Design review of a minibinder against an ArsR family transcriptional regulator

The starting design was a 67-residue helical minibinder that could not be placed with confidence anywhere on its target, an ArsR family transcriptional regulator from Eubacteriales. All structures and binding outcomes here were computed, with outcomes reflecting the predicted quality of the interface, and none was checked by experiment.

Target sequence, possibly a single domain of the protein: MLPALFKALSDETRREILCLLQNGAMNAGSISEELKIAPNKLTYHLNLLKEADLILEYKVKNYVYYEQNITLLDEAIIWLENLKQKR

Starting binder sequence: DDPQKKEDNATLDSLSEKDLFGMFATFIKMMKANGADMEKLYSLMKDQLTDKNFAVFDRAFIEVVYN

This is the structural model for those sequences.
């Protein structure tokens, strides 16, 4: 839903996280270092992005990785198309 | 009016212009990177946003797409 997506994107820190992840999946430590964000603050933002389905979380060995959820973006377009067709 | 369209625009109206621009720019970048039809996106957003909010979207679209 667009309101949830826009709410998640309303914060500059969350926008920076998403832009960084455009380059590929990263673990939390790498994100924290690149953006110079305290780990507890980063965890808060990552949880909000996960709850909005904007990022995916998965484990590889001993690390937790995050990546953009590209399927949600396609769903946003389909949702907009459905609104346009309702006449 | 469509209640969903009204709610979406009310949320956007609470943002500062800087945050609104940043939000739209990020959204446009993500959609472009994922292969969305950018002309279709532009047309859909024009239909869904108020004239005020669309003016900000339009600026962000130009910045991201025609950089």
């Amino acid at each position: 839903m667009l309101p949830a997506l826009f709410k998640a994107l309303s914060d500059e820190t969350r926008r920076e996280i998403l832009c960084l992840l455009q380059n590929g999946a990263m673990n939390a430590g790498s994100i924290s270092e690149e953006l110079k964000i305290a780990p507890n603050k980063l965890t808060y933002h990552l949880n909000l992005l996960k709850e909005a389905d904007l990022i995916l979380e998965y484990k590889v060995k001993n690390y937790v990785y995050y990546e953009q959820n590209i399927t949600l973006l396609d769903e946003a377009i389909i949702w907009l198309e459905n609104l346009k067709q309702k006449r | 009016d469509d209640p969903q369209k009204k709610e979406d625009n009310a949320t956007l109206d609470s943002l500062s212009e800087k945050d609104l621009f940043g939000m739209f720019a990020t959204f446009i970048k993500m959609m472009k990177a994922n292969g969305a039809d950018m002309e279709k996106l532009y047309s859909l957003m024009k239909d869904q946003l108020t004239d005020k909010n669309f003016a900000v979207f339009d600026r962000a679209f130009i910045e991201v797409v025609y950089n």

Each mutant carried one substitution in the binder and was compared with the working design, the best sequence up to that point.

1. Applied to the starting binder, A36K was predicted to benefit binding. With lysine in this loop, the binder took a defined pose, in which K36 formed a salt bridge with target D74 and lay against target I77. Lysine offers a charged tip on a hydrocarbon stem, which probably suited an acid beside a hydrophobic patch. This mutant became the working design.

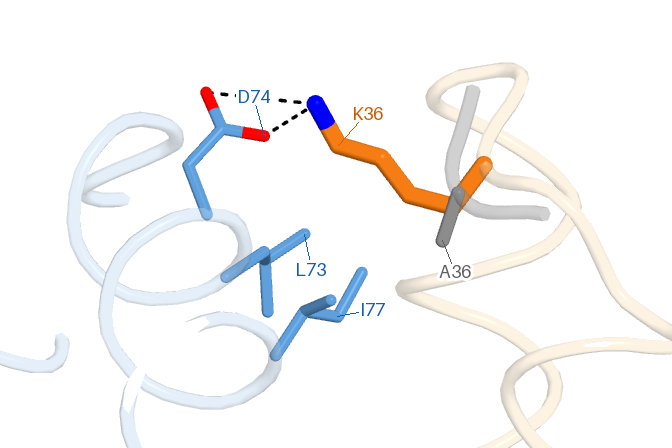
Binder substitution A36K, with the old side chain in gray, the new one in orange, and target L73, D74 and I77 in blue. Here and below, any dashes link polar atoms that lie close in one sampled model; the text goes by what most predictions agree on, which may be fewer bonds.

2. Modelled engagement of the target by the L44F mutant waned sharply. In binder helix 3, leucine had rested against target L80, E81 and K84, whereas phenylalanine left the binder without a reliable pose. The rigid ring was probably too bulky for that space, and leucine stayed.

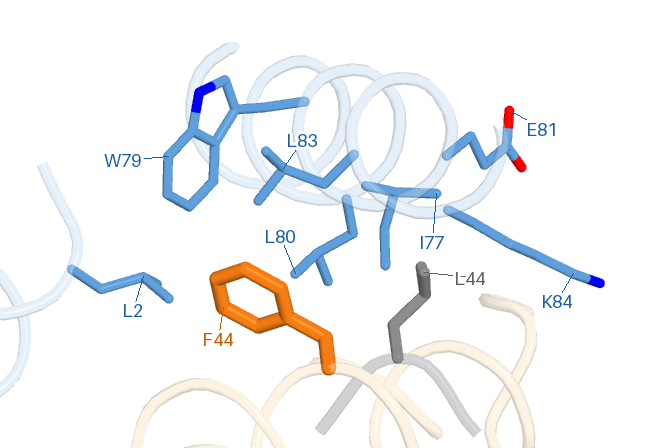
Binder substitution L44F among target residues including L80, E81 and K84.

3. K36H was expected to leave binding about the same. Histidine replaced the salt bridge to target D74 with a hydrogen bond, and leaned on target L73 and D74 instead of I77. A polar partner for D74 seemed sufficient in this loop, even without a full charge. The working design kept lysine.

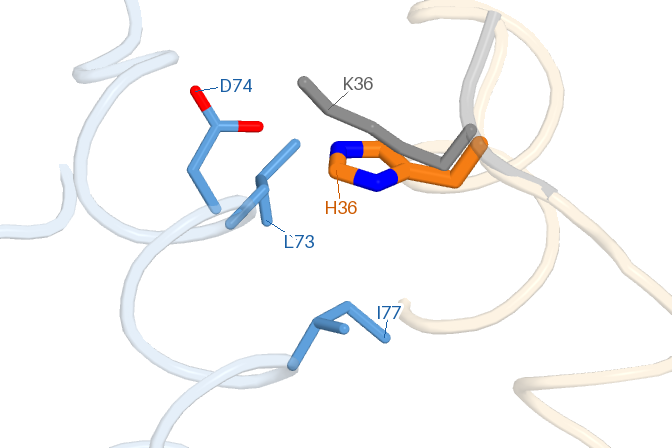
Binder substitution K36H beside target L73, D74 and I77.

4. For the K29H mutant, predicted affinity held steady. Lysine in binder helix 2 had only grazed target Q22, and histidine formed a hydrogen bond to it. Such a bond may gain little at the edge of an interface, where water competes for both partners. The substitution was not kept.

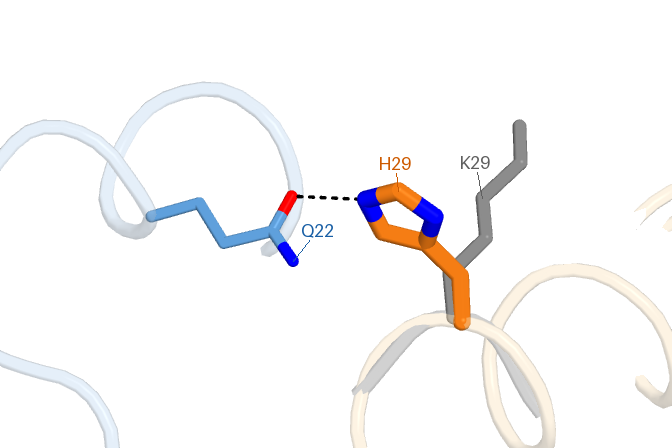
Binder substitution K29H beside target Q22.

5. Computed affinity after M23Y was greatly reduced. Methionine in binder helix 2 had sat against target F6 and L9, but with tyrosine no dependable pose emerged. This hydrophobic spot apparently accommodated a flexible chain more readily than a broad ring with a polar tip. The mutant was set aside.

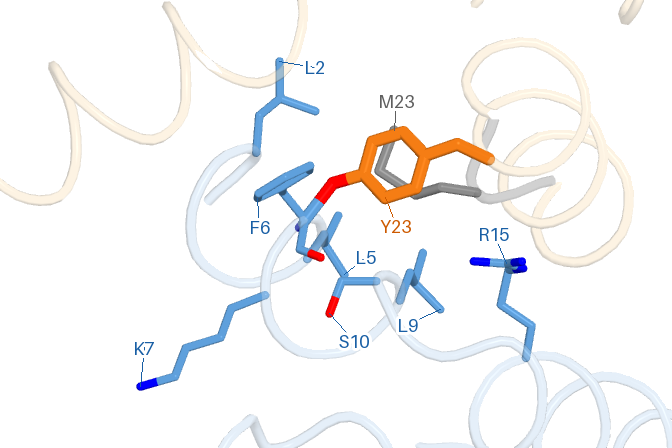
Binder substitution M23Y among target residues including F6, L9 and S10.

6. M45Y was predicted to be detrimental to binding. Methionine in binder helix 3 had touched target F6 and L80, while tyrosine kept L80 and exchanged F6 for L2. Binder K40 gained contact with target I77, but this seemingly did not offset a poorer fit of the ring. Methionine was retained.

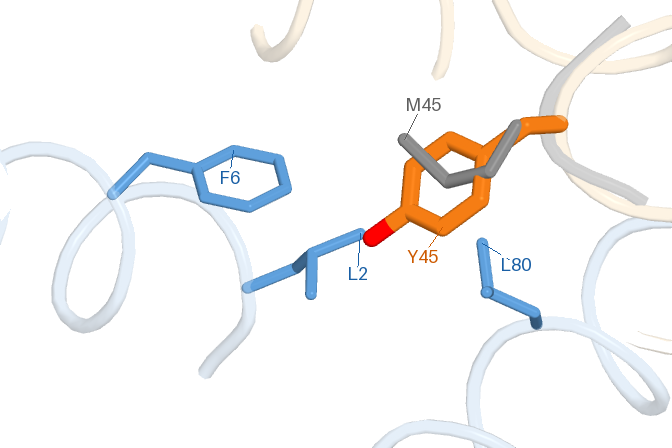
Binder substitution M45Y near target L2, F6 and L80.

7. Predicted engagement by the S43V mutant persisted essentially unchanged. Serine and valine alike only brushed target K84 from binder helix 3. The salt bridge from binder D47 to that lysine disappeared without evident cost, suggesting that it contributed little. Serine stayed.

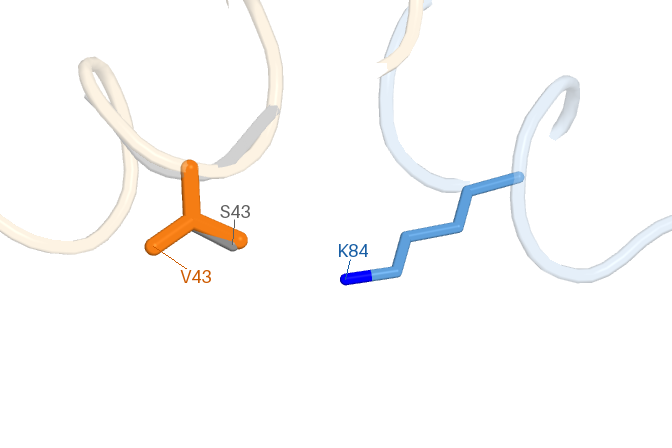
Binder substitution S43V beside target K84.

8. M31W was expected to weaken binding. Tryptophan met target L73 and I77 from binder helix 2, as methionine had, but its neighbors rearranged. Binder K36 moved from target I77 to L73, binder K40 and L44 picked up target I77, and binder M45 lost target L80. The large ring may have disturbed the surrounding fit, and it was not kept.

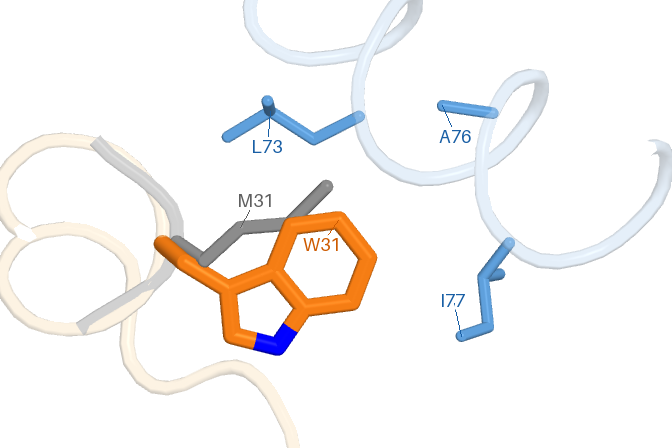
Binder substitution M31W near target L73, A76 and I77.

9. For the T26R mutant, predicted affinity declined steeply. Threonine in binder helix 2 had lain against target R15, and with arginine the binder could no longer be placed reliably. A long cationic side chain beside another arginine plausibly brought both crowding and repulsion. Threonine remained.

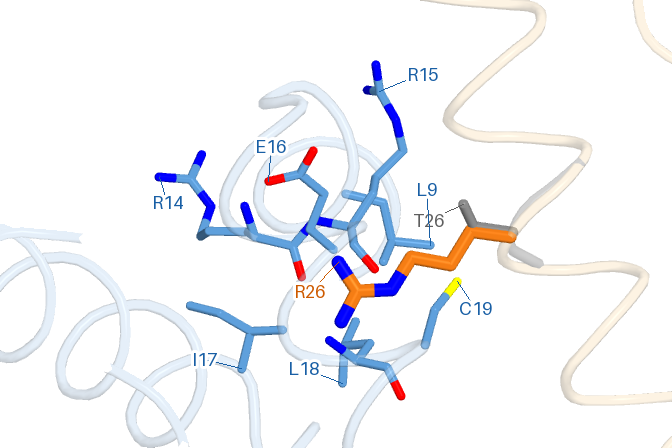
Binder substitution T26R, laid onto the earlier design's pose, near target residues including R14, R15 and L18.

10. Modelled affinity after M31Y was reduced. Tyrosine preserved the contacts with target L73 and I77, yet binder F27 shifted from target F6 to L73. Binder K40 replaced K36 on target I77, binder M30 reached target Q68, and binder D47 lost its salt bridge to target K84. Both aromatics tried here thus appeared to unsettle their neighbors, and methionine stayed.

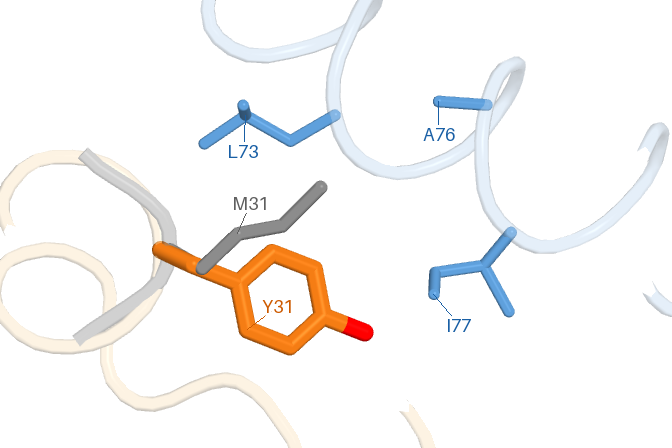
Binder substitution M31Y near target L73, A76 and I77.

11. D1S was predicted to be beneficial for binding. Neither aspartate nor serine at the binder's amino terminus made a lasting contact with the target, so the contacts did not explain the gain. D1S joined A36K in the working design.

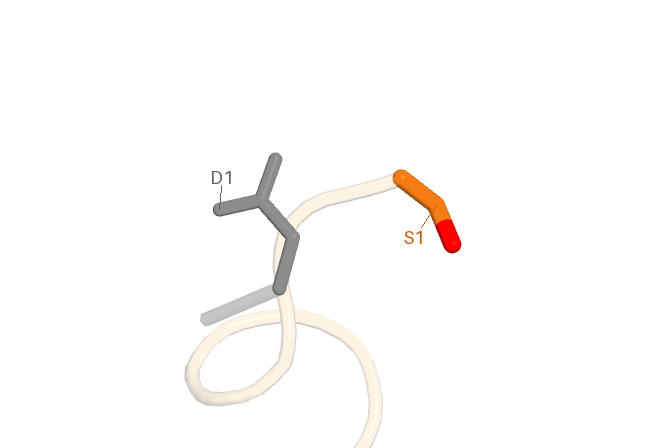
Binder substitution D1S, with the old binder laid onto the new pose and no target residue close enough to draw.

12. Computed engagement by the D8L mutant intensified greatly. Aspartate in binder helix 1 had only skimmed target P3 and W79, whereas leucine nestled against target L2, P3, F6 and W79. Nearby, binder S1, Q4 and E7 gained contacts with target K86, L83 and P3, respectively. Burying a carboxylate is costly, so a nonpolar replacement probably let this helix settle onto the hydrophobic surface. D8L was carried forward.

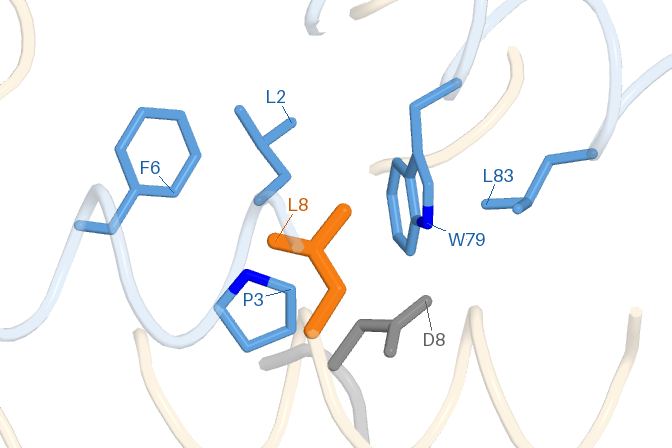
Binder substitution D8L among target L2, P3, F6, W79 and L83.

13. M45V was expected to leave binding much as it was. The shorter valine lost target F6 and scarcely reached target L80. Binder Q48 also lost target L80, while binder K40 gained target E81. Set beside M45Y, made on an earlier working design, this suggested that the position tolerated shrinkage better than added bulk. Methionine was kept.

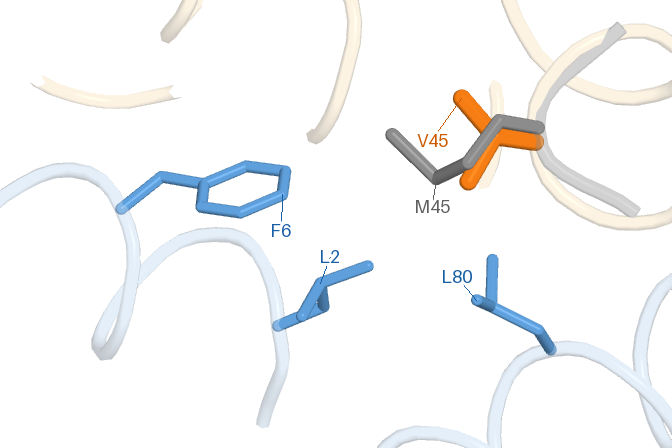
Binder substitution M45V near target L2, F6 and L80.

14. For the T26S mutant, modelled affinity held steady. Serine lay against target R15 just as threonine had, and binder F27 gained contact with target L9. Given the result with arginine, a small uncharged side chain seemed to matter more than threonine's methyl group. The working design did not change.

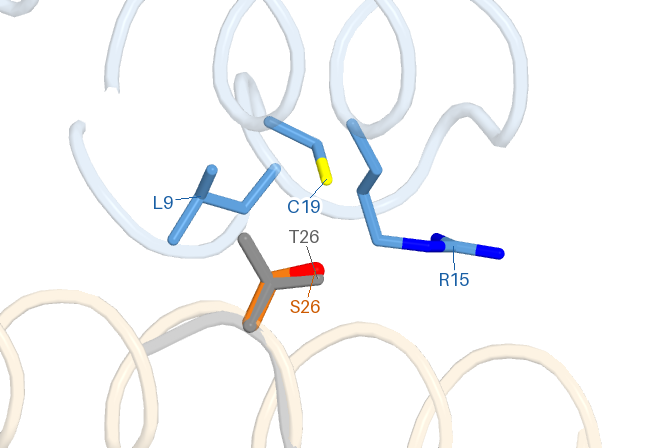
Binder substitution T26S near target L9, R15 and C19.

15. Predicted affinity after G22R was about the same. Like glycine, arginine in binder helix 2 made only glancing contact with target R15. Binder D19 lost its salt bridge to that residue, binder S1 and K36 lost target K86 and I77 respectively, and binder F27 gained target L9. Arginine may have had more room to turn away here than at binder position 26. Glycine stayed.

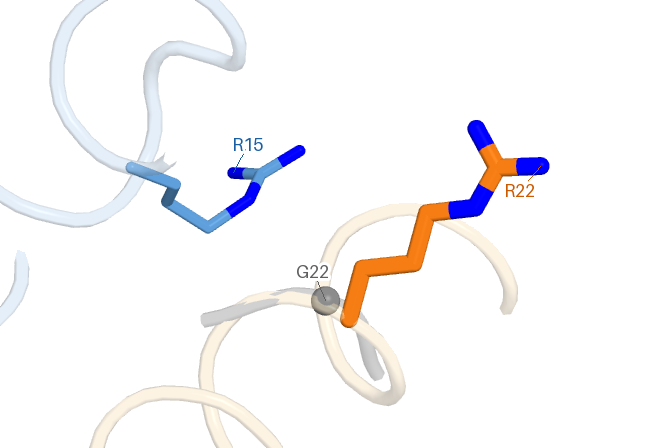
Binder substitution G22R beside target R15.

16. M23A was predicted to benefit binding. Alanine gave up methionine's contact with target F6 but held on to target L9. Binder D19 and T26 gained target S10 and L18 respectively, while binder F27 lost target L2. A smaller side chain probably let helix 2 seat more snugly, consistent with the heavy penalty for tyrosine. M23A entered the working design.

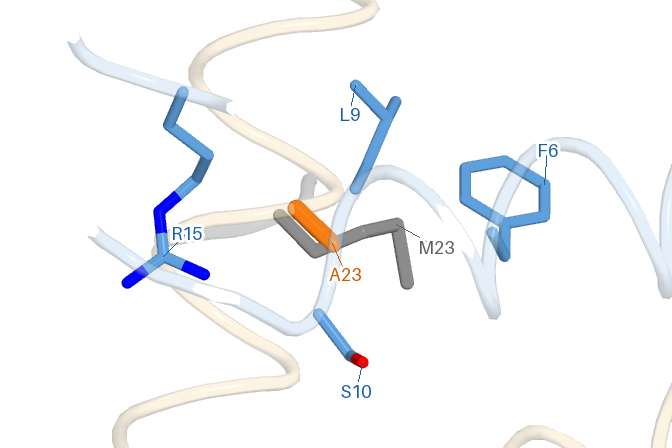
Binder substitution M23A near target F6, L9, S10 and R15.

17. Modelled engagement by the N34H mutant remained essentially unchanged. Histidine in binder helix 2 kept asparagine's contacts with target I70 and L73 and added a hydrogen bond to target Q68, while binder A33 reached target Q22. As with K29H, an extra hydrogen bond brought no evident advantage, and the substitution was not adopted.

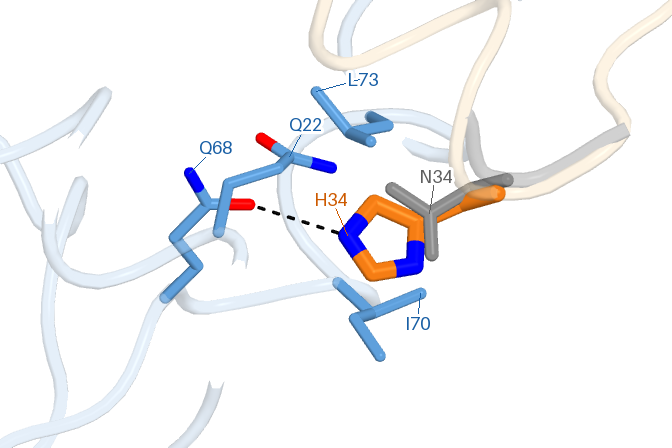
Binder substitution N34H near target Q22, Q68, I70 and L73.

18. L12K was expected to weaken binding severely. Lysine in binder helix 1 still touched target F6, as leucine had. Binder Q4 lost target W79, while binder F27 and L41 gained target L2 and I77 respectively. These modest shifts hardly explained so large a drop, and the likelier cause was a charge placed in a hydrophobic environment. Leucine was retained.

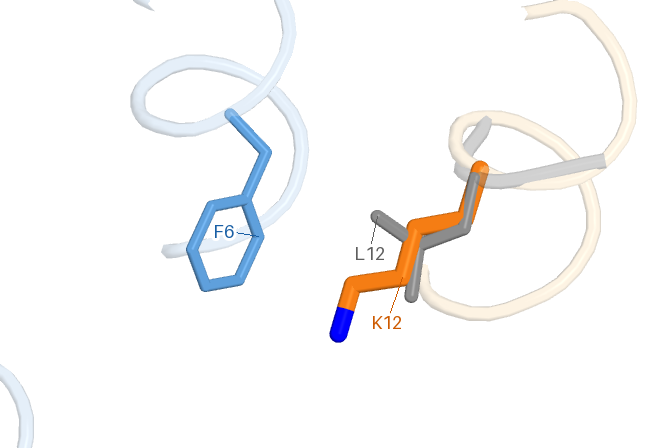
Binder substitution L12K beside target F6.

The best design of the series combined D1S, D8L, M23A and A36K. It had a confidently modelled interface and was predicted to bind far better than the start.

Final binder sequence: SDPQKKELNATLDSLSEKDLFGAFATFIKMMKANGKDMEKLYSLMKDQLTDKNFAVFDRAFIEVVYN

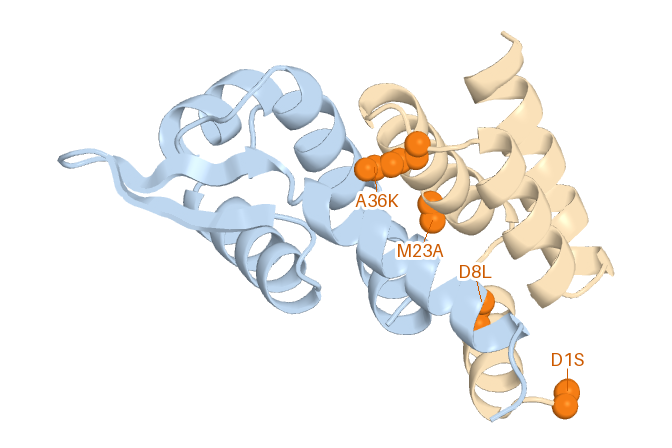
The final complex, with the target in pale blue, the binder in pale orange, and side chains that differ from the start as orange spheres.

Overall, the predictions favored nonpolar coverage of two helical stretches of the target, one bearing L2, P3, F6 and L9, the other L73, I77, W79 and L80. On the binder, that meant leucine at positions 8, 12 and 44, methionine at 31, and methionine or valine at 45. Binder F24 and F27 also lay against target F6, although neither was varied. Small side chains suited the part of helix 2 facing target L9 and R15, with alanine preferred at binder position 23 and threonine or serine accepted at 26. At binder position 36, the predictions favored a polar partner for target D74, either lysine or histidine, and at position 1 they favored serine over aspartate for no visible reason. Extra hydrogen bonds from binder positions 29 and 34 made little difference. The changes to avoid, on these predictions, were aromatic rings at binder positions 23, 31, 44 and 45, charged side chains at 8 and 12, and arginine at 26.